The target is a putative zinc-binding CMP/dCMP deaminase from a viral metagenome.

Target sequence: MNEAKDRSSIIPKGVIDISEGNKEIAVRLALQARKNAILIRNNHTRVGACVYTRNGCFYTGFNIQNYCHKSYHAEETAILNYLLSCTSPIDNIIGIVISFSDNDIKRLTFMCGHCRQIVWDHTRNPDLLVTEVDLEGNIIKEIKLKELYPYPYPRD

Starting binder: GEEKEEELDEFLEQILEFLKSAVKNMKKLFKKAKSSPNPGTKVRLLNQLRQILVAYIEVILEKLEKFEEEEEEEEEEE

Modelled complex:
Amino acid sequence: MNEAKDRSSIIPKGVIDISEGNKEIAVRLALQARKNAILIRNNHTRVGACVYTRNGCFYTGFNIQNYCHKSYHAEETAILNYLLSCTSPIDNIIGIVISFSDNDIKRLTFMCGHCRQIVWDHTRNPDLLVTEVDLEGNIIKEIKLKELYPYPYPRD
Amino acid sequence: GEEKEEELDEFLEQILEFLKSAVKNMKKLFKKAKSSPNPGTKVRLLNQLRQILVAYIEVILEKLEKFEEEEEEEEEEE
Repeated sequence: MNEAKDRSSIIPKGVIDISEGNKEIAVRLALQARKNAILIRNNHTRVGACVYTRNGCFYTGFNIQNYCHKSYHAEETAILNYLLSCTSPIDNIIGIVISFSDNDIKRLTFMCGHCRQIVWDHTRNPDLLVTEVDLEGNIIKEIKLKELYPYPYPRD
Repeated sequence: GEEKEEELDEFLEQILEFLKSAVKNMKKLFKKAKSSPNPGTKVRLLNQLRQILVAYIEVILEKLEKFEEEEEEEEEEE
């Protein structure tokens, strides 16, 4: 009784590898985007981010500081980049890479709560992979969005 | 052996599929830059294209280097 098990073993080559390759691309793009951070005064914290899709679309962001006391995190500028882009058909975002600036271990937290909600609102992917890398591109932390932010607003 | 040959074929297929994806994405960006009427926007989009292309090249070279290192280690141990 060796039934249809063979059909499930025929996996299209490159599907999983393409998604992992897209993460690797996003890491490099987040590191490059970090260099464009807009800082004021003597601030040195540079953060880059890159949102990526299964089909290899990339939307970078970097933190922007302003004298008006409203600053933008890299994660939210990456999401804004995605939202402002004319993308059709809708392509699911499968991950976001965040590059923290200065290897400051005291900042060993994922996205702030504000950014967690923004990412949730505009990706709608509980399995979205949140990846944090150091300045050399090594993965420091990685977690699914649903585990990072289990009770988003709204709760429906 | 047959297992080794199968691993090489899978690796090459991975590289090929990644290259196909890269070409598709680069074509999309190039079309967007070509159709832009604003020269400043064209330059910005072409710079973005350059950054993505470099990222693809670096990732592919890194995968090739890792594959070669694994082959050398296996040969040295034999």

All structures and binding effects described here are computed rather than measured.

## Candidate 1: E58Y and K63F

The replacements E58Y and K63F, in the binder's second helix, are predicted to diminish binding. Originally, E58 forms a salt bridge with target R28, and K63 forms one with target E24. Uncharged rings can make neither, which may explain why the candidate has no reliable modelled position on the target.

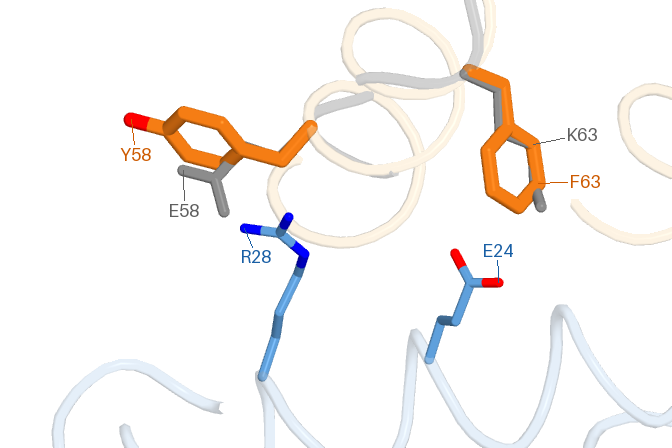
E58Y and K63F overlaid on the earlier pose near target E24 and R28, with old side chains gray, new ones orange and target residues blue. Only one of the repeated predictions is pictured each time, with dashes for its possible hydrogen bonds; a bond that most other predictions lack is treated as absent in the text.

## Candidate 2: N25S and Q51D

With N25S in the first helix and Q51D in the second, predicted binding is essentially unchanged. Serine preserves asparagine's hydrogen bond to the backbone of target G56, while position 51 only grazes the target either way. Neither replacement is kept.

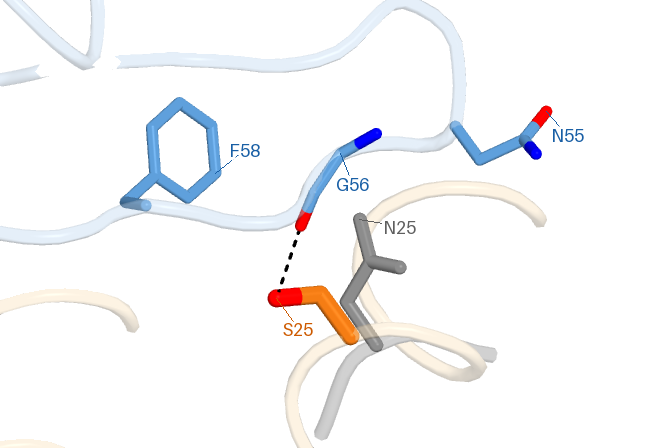
N25S beside target N55, G56 and F58.

## Candidate 3: F18K and K63R

A binder carrying F18K and K63R is predicted to bind much worse, and its placement becomes uncertain. F18, in the first helix, originally rests against target G21 and I25. Arginine could in principle preserve the salt bridge to target E24, so putting a charge on that nonpolar patch is the likelier cause, though it is not tested alone.

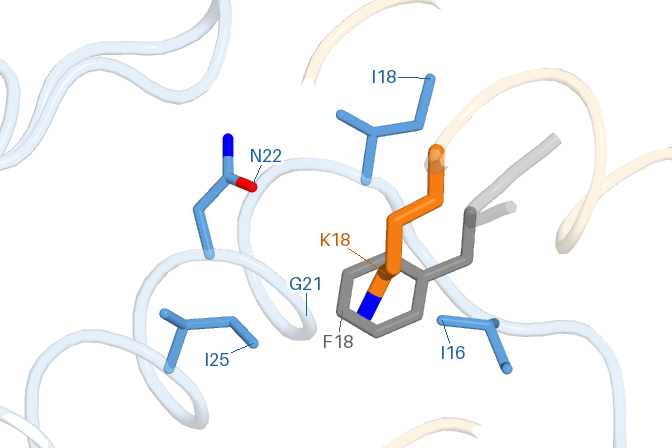
F18K among target I16, I18, G21 and I25.

## Candidate 4: I52V and E58K

Together, I52V and E58K in the second helix are predicted to diminish binding. No dependable pose emerges. Valine shortens a side chain that touches target L29, and lysine turns an attraction to target R28 into a probable repulsion.

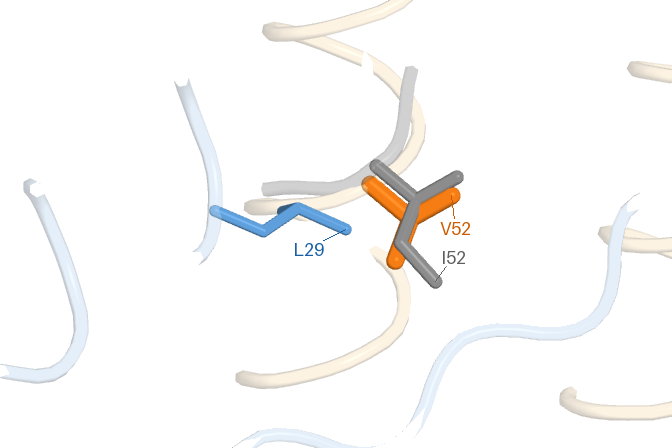
I52V next to target L29.

## Candidate 5: E13D and V59I

Combining E13D with V59I gives a candidate predicted to bind worse, with no clear docking position. E13, in the first helix, has no lasting target contact, whereas V59, in the second, nestles against target E24, I25 and R28. An extra methyl group might crowd that site, or aspartate might destabilize the first helix.

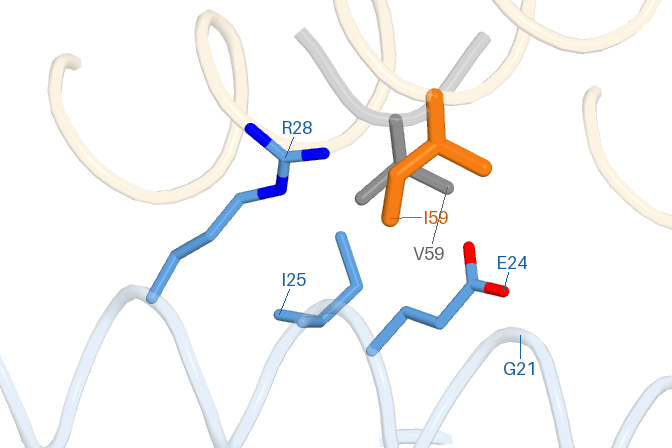
V59I facing target E24, I25 and R28.

## Candidate 6: Y56R

The second-helix replacement Y56R is predicted to boost binding. Arginine lies against target I25 as tyrosine did, presumably using its hydrocarbon stem. Elsewhere, binder S21 gains contact with target I18, and binder N25 with target C57, suggesting that the first helix seats better. This becomes the running best.

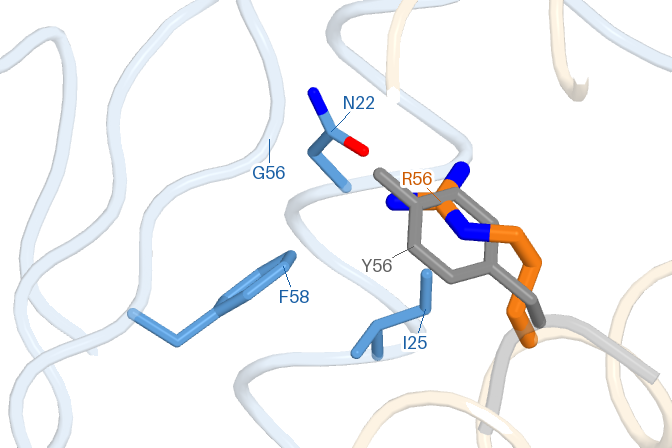
Y56R near target N22 and I25, with the old binder overlaid on the new pose.

## Candidate 7: F18I and E62L

F18I and E62L are predicted to diminish binding sharply, leaving no trustworthy pose. Isoleucine is hydrophobic but may not cover target I16, G21 and I25 as the broad ring does. In the second helix, leucine gives up E62's salt bridge to target R28. Either loss could matter.

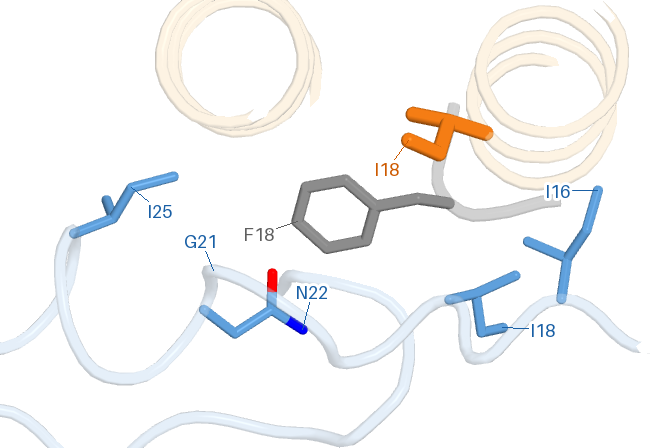
F18I beside target I16, G21 and I25.

## Candidate 8: S21L

With S21L in its first helix, the binder is predicted to bind worse. Serine sits against target I18, seemingly a good partner for leucine, yet the candidate cannot be placed reliably. The site may not accommodate a bulky nonpolar group.

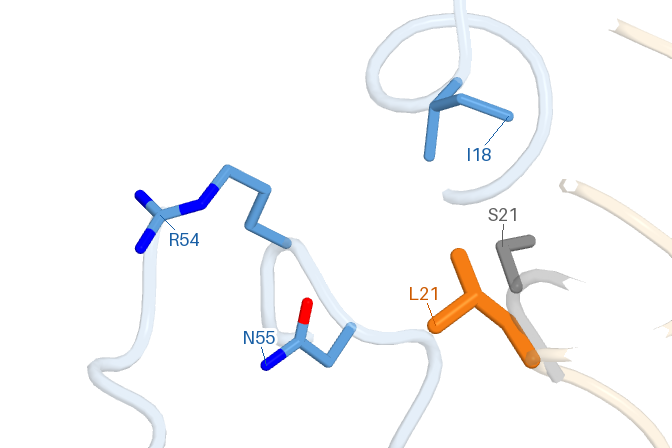
S21L near target I18, R54 and N55.

## Candidate 9: I15F

I15F, also in the first helix, is predicted to diminish binding greatly. Isoleucine only brushes target I16, and phenylalanine yields no convincing pose. So slight a contact does not explain so large an effect.

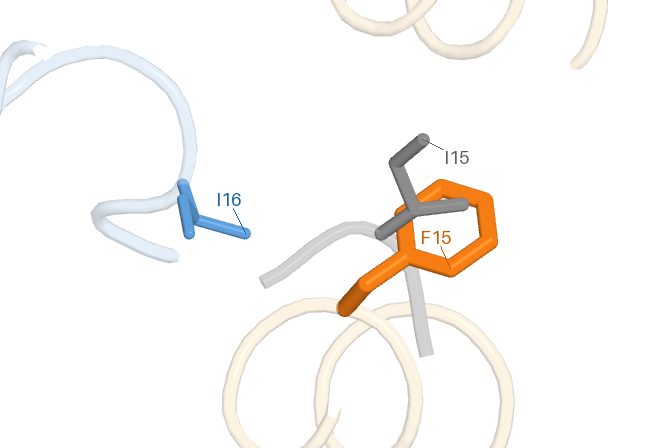
I15F alongside target I16.

## Candidate 10: Q14S and K28R

The first-helix pair Q14S and K28R is predicted to boost binding greatly. Where glutamine skimmed target V15 and I16, serine settles against both and hydrogen-bonds to the I16 backbone, perhaps because its small size allows a closer approach. Binder position 28 trades a glancing contact with target D91 for packing against target I90. Their contributions cannot be separated, and both enter the running best.

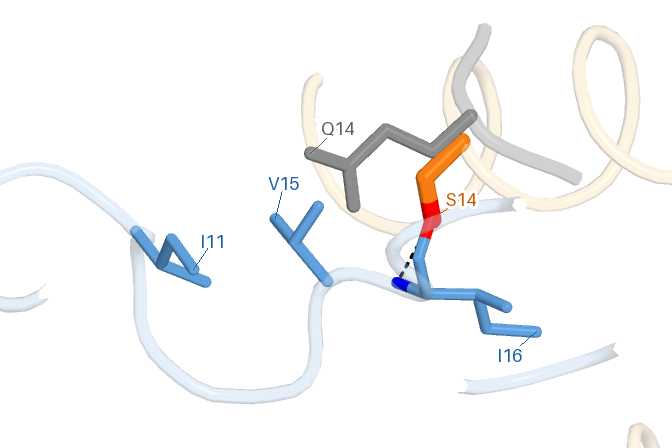
Q14S with target I11, V15 and I16.

## Candidate 11: E62N

E62N produces a binder predicted to bind worse. Asparagine removes a negative charge near target E24 but also loses the salt bridge to target R28, so the attraction apparently outweighs the repulsion. Farther away, binder R28 leaves target I90, and binder K32 loses a hydrogen bond to the backbone of target S85.

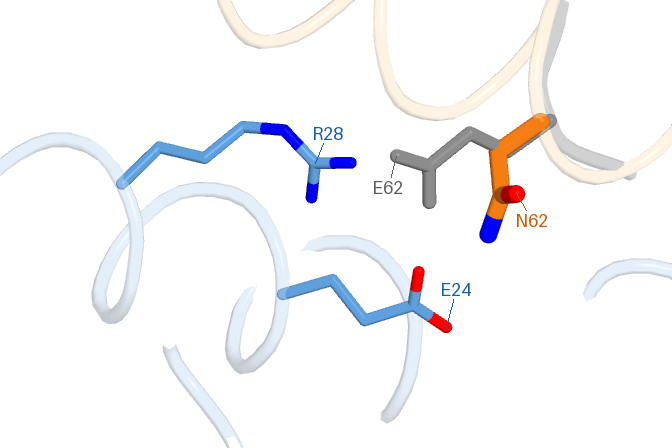
E62N near target E24 and R28.

## Candidate 12: S21T and Q51S

S21T with Q51S is predicted to diminish binding substantially. Threonine loses serine's contact with target I18 and merely grazes target N55, while binder R28 parts from target I90. Position 51 stays marginal to the interface, so suspicion falls on threonine's branched shape, without proof.

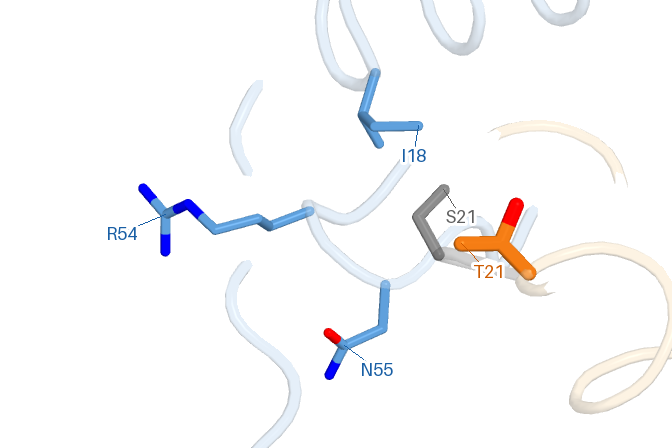
S21T beside target I18, R54 and N55.

## Candidate 13: R56E

After R56E, the binder is predicted to bind far worse. Glutamate still touches target I25, but the first helix shifts its contacts. Binder I15, F18 and N25 gain packing with target I16, I18 and G56, while binder S21, N25 and R28 lose it with target I18, C57 and I90. The charge or reach of position 56 may influence how the whole binder sits.

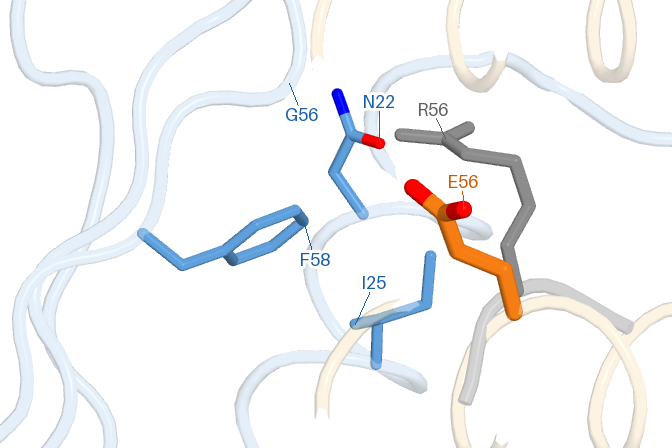
R56E among target N22, I25, G56 and F58.

## Candidate 14: F18L and K63F

Pairing F18L with K63F is predicted to diminish binding severely, and the pose becomes uncertain. Leucine offers target I16, G21 and I25 less surface than the ring does. K63, which now also touches target I16, forfeits its salt bridge to target E24. Both changes may contribute.

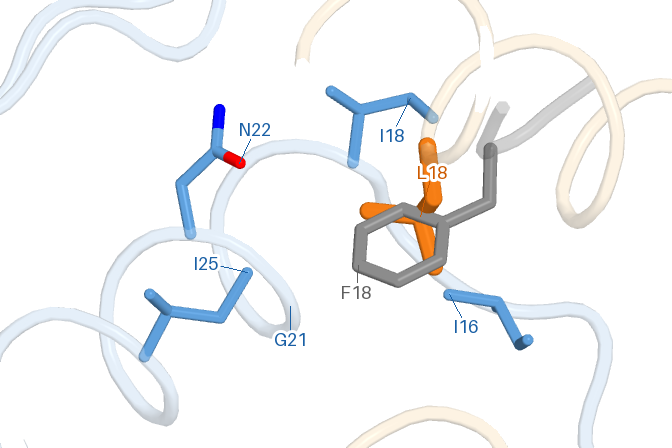
F18L facing target I16, G21 and I25.

## Candidate 15: S21N and K63F

The candidate with S21N and K63F is predicted to bind worse. Asparagine keeps contact with target I18, adds target N55, and hydrogen-bonds to target N22 and the R54 backbone. Phenylalanine retains contact with target I16 but cannot pair with target E24. Losing that salt bridge plausibly outweighs the gains, although asparagine may carry its own cost.

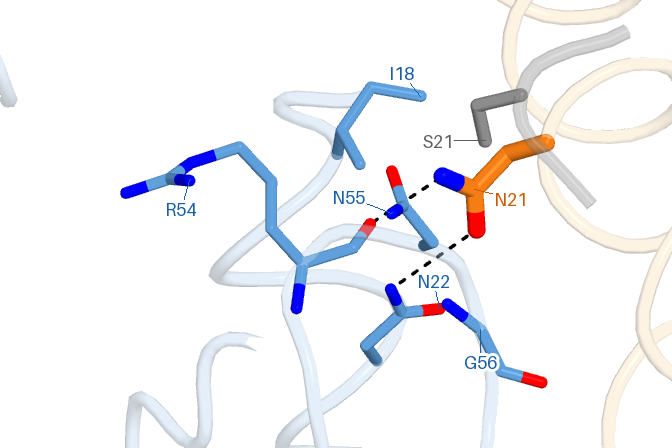
S21N amid target I18, N22, R54 and N55.

## Candidate 16: Q48F and A55M

In the second helix, Q48F and A55M are predicted to boost binding. Glutamine hardly reached target F58, whereas phenylalanine lies against both it and target L29. Methionine keeps alanine's contacts with target I25 and R28 and extends to L29 and Q32. Fuller coverage of this largely nonpolar surface probably helps.

Binder R56 also gains a hydrogen bond to target N22, and binder I60 meets target I16, though binder F18 and V59 lose target I25. Both replacements join the running best.

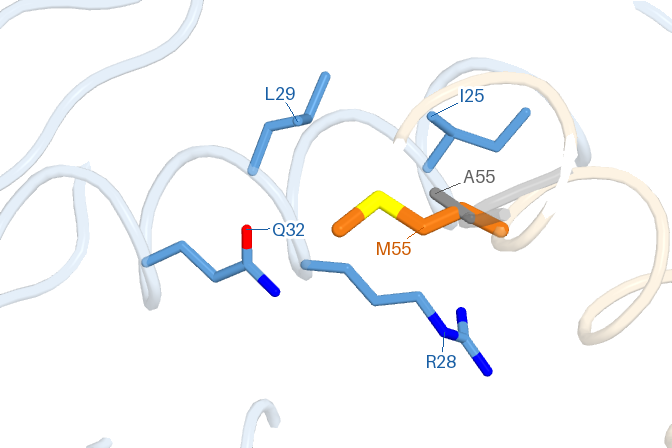
A55M with target I25, R28, L29 and Q32.

## Candidate 17: S21L and R56F

With S21L and R56F, the binder is predicted to bind much worse and has no dependable placement. Leucine, replacing the serine against target I18, was already unfavorable alone. Phenylalanine cannot make arginine's hydrogen bond to target N22, which may add to the cost.

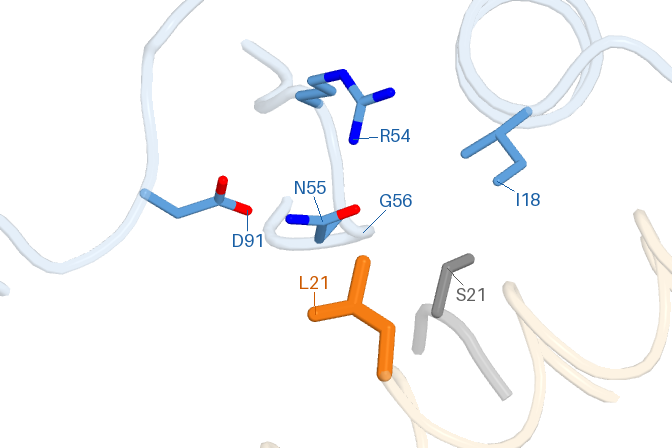
S21L overlaid on the earlier pose near target I18, R54 and N55.

## What the target wants

The overall best is candidate 16, which carries Q14S, K28R, Q48F, A55M and Y56R. It has a confidently modelled interface and is predicted to bind far better than the starting design.

Final binder: GEEKEEELDEFLESILEFLKSAVKNMKRLFKKAKSSPNPGTKVRLLNFLRQILVMRIEVILEKLEKFEEEEEEEEEEE

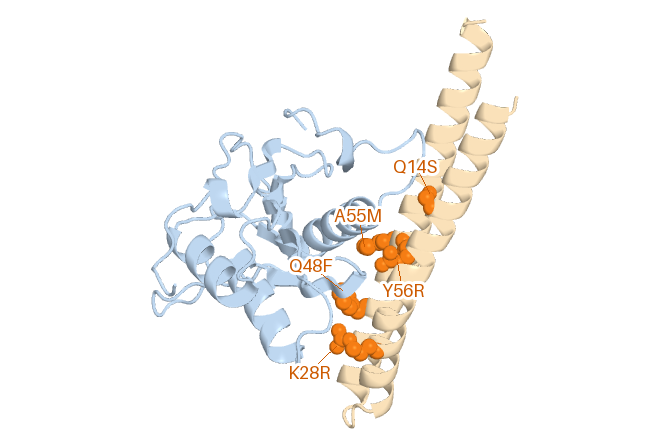
The final complex, with the target pale blue, the binder pale orange and side chains that differ from the start as orange spheres.

On the binder's first helix, the predictions favor small serines at 14 and 21, against target V15, I16 and I18, and phenylalanine at 18, over target I16 and G21. Position 25 suits a small hydrogen-bonding side chain, and arginine at 28 reaches target I90.

On the second helix, they favor large hydrophobic residues at 48 and 55, covering target I25, L29 and F58, and arginine at 56, which combines packing with a hydrogen bond. Charges should be complementary, with glutamates at 58 and 62 for target R28 and lysine at 63 for target E24.

The predictions discourage leucine or threonine at 21, phenylalanine at 15, glutamate at 56, removing the ring at 18, and giving up the salt bridges. Only positions 15, 21, 56 and 62 are varied alone, so the other preferences are less certain.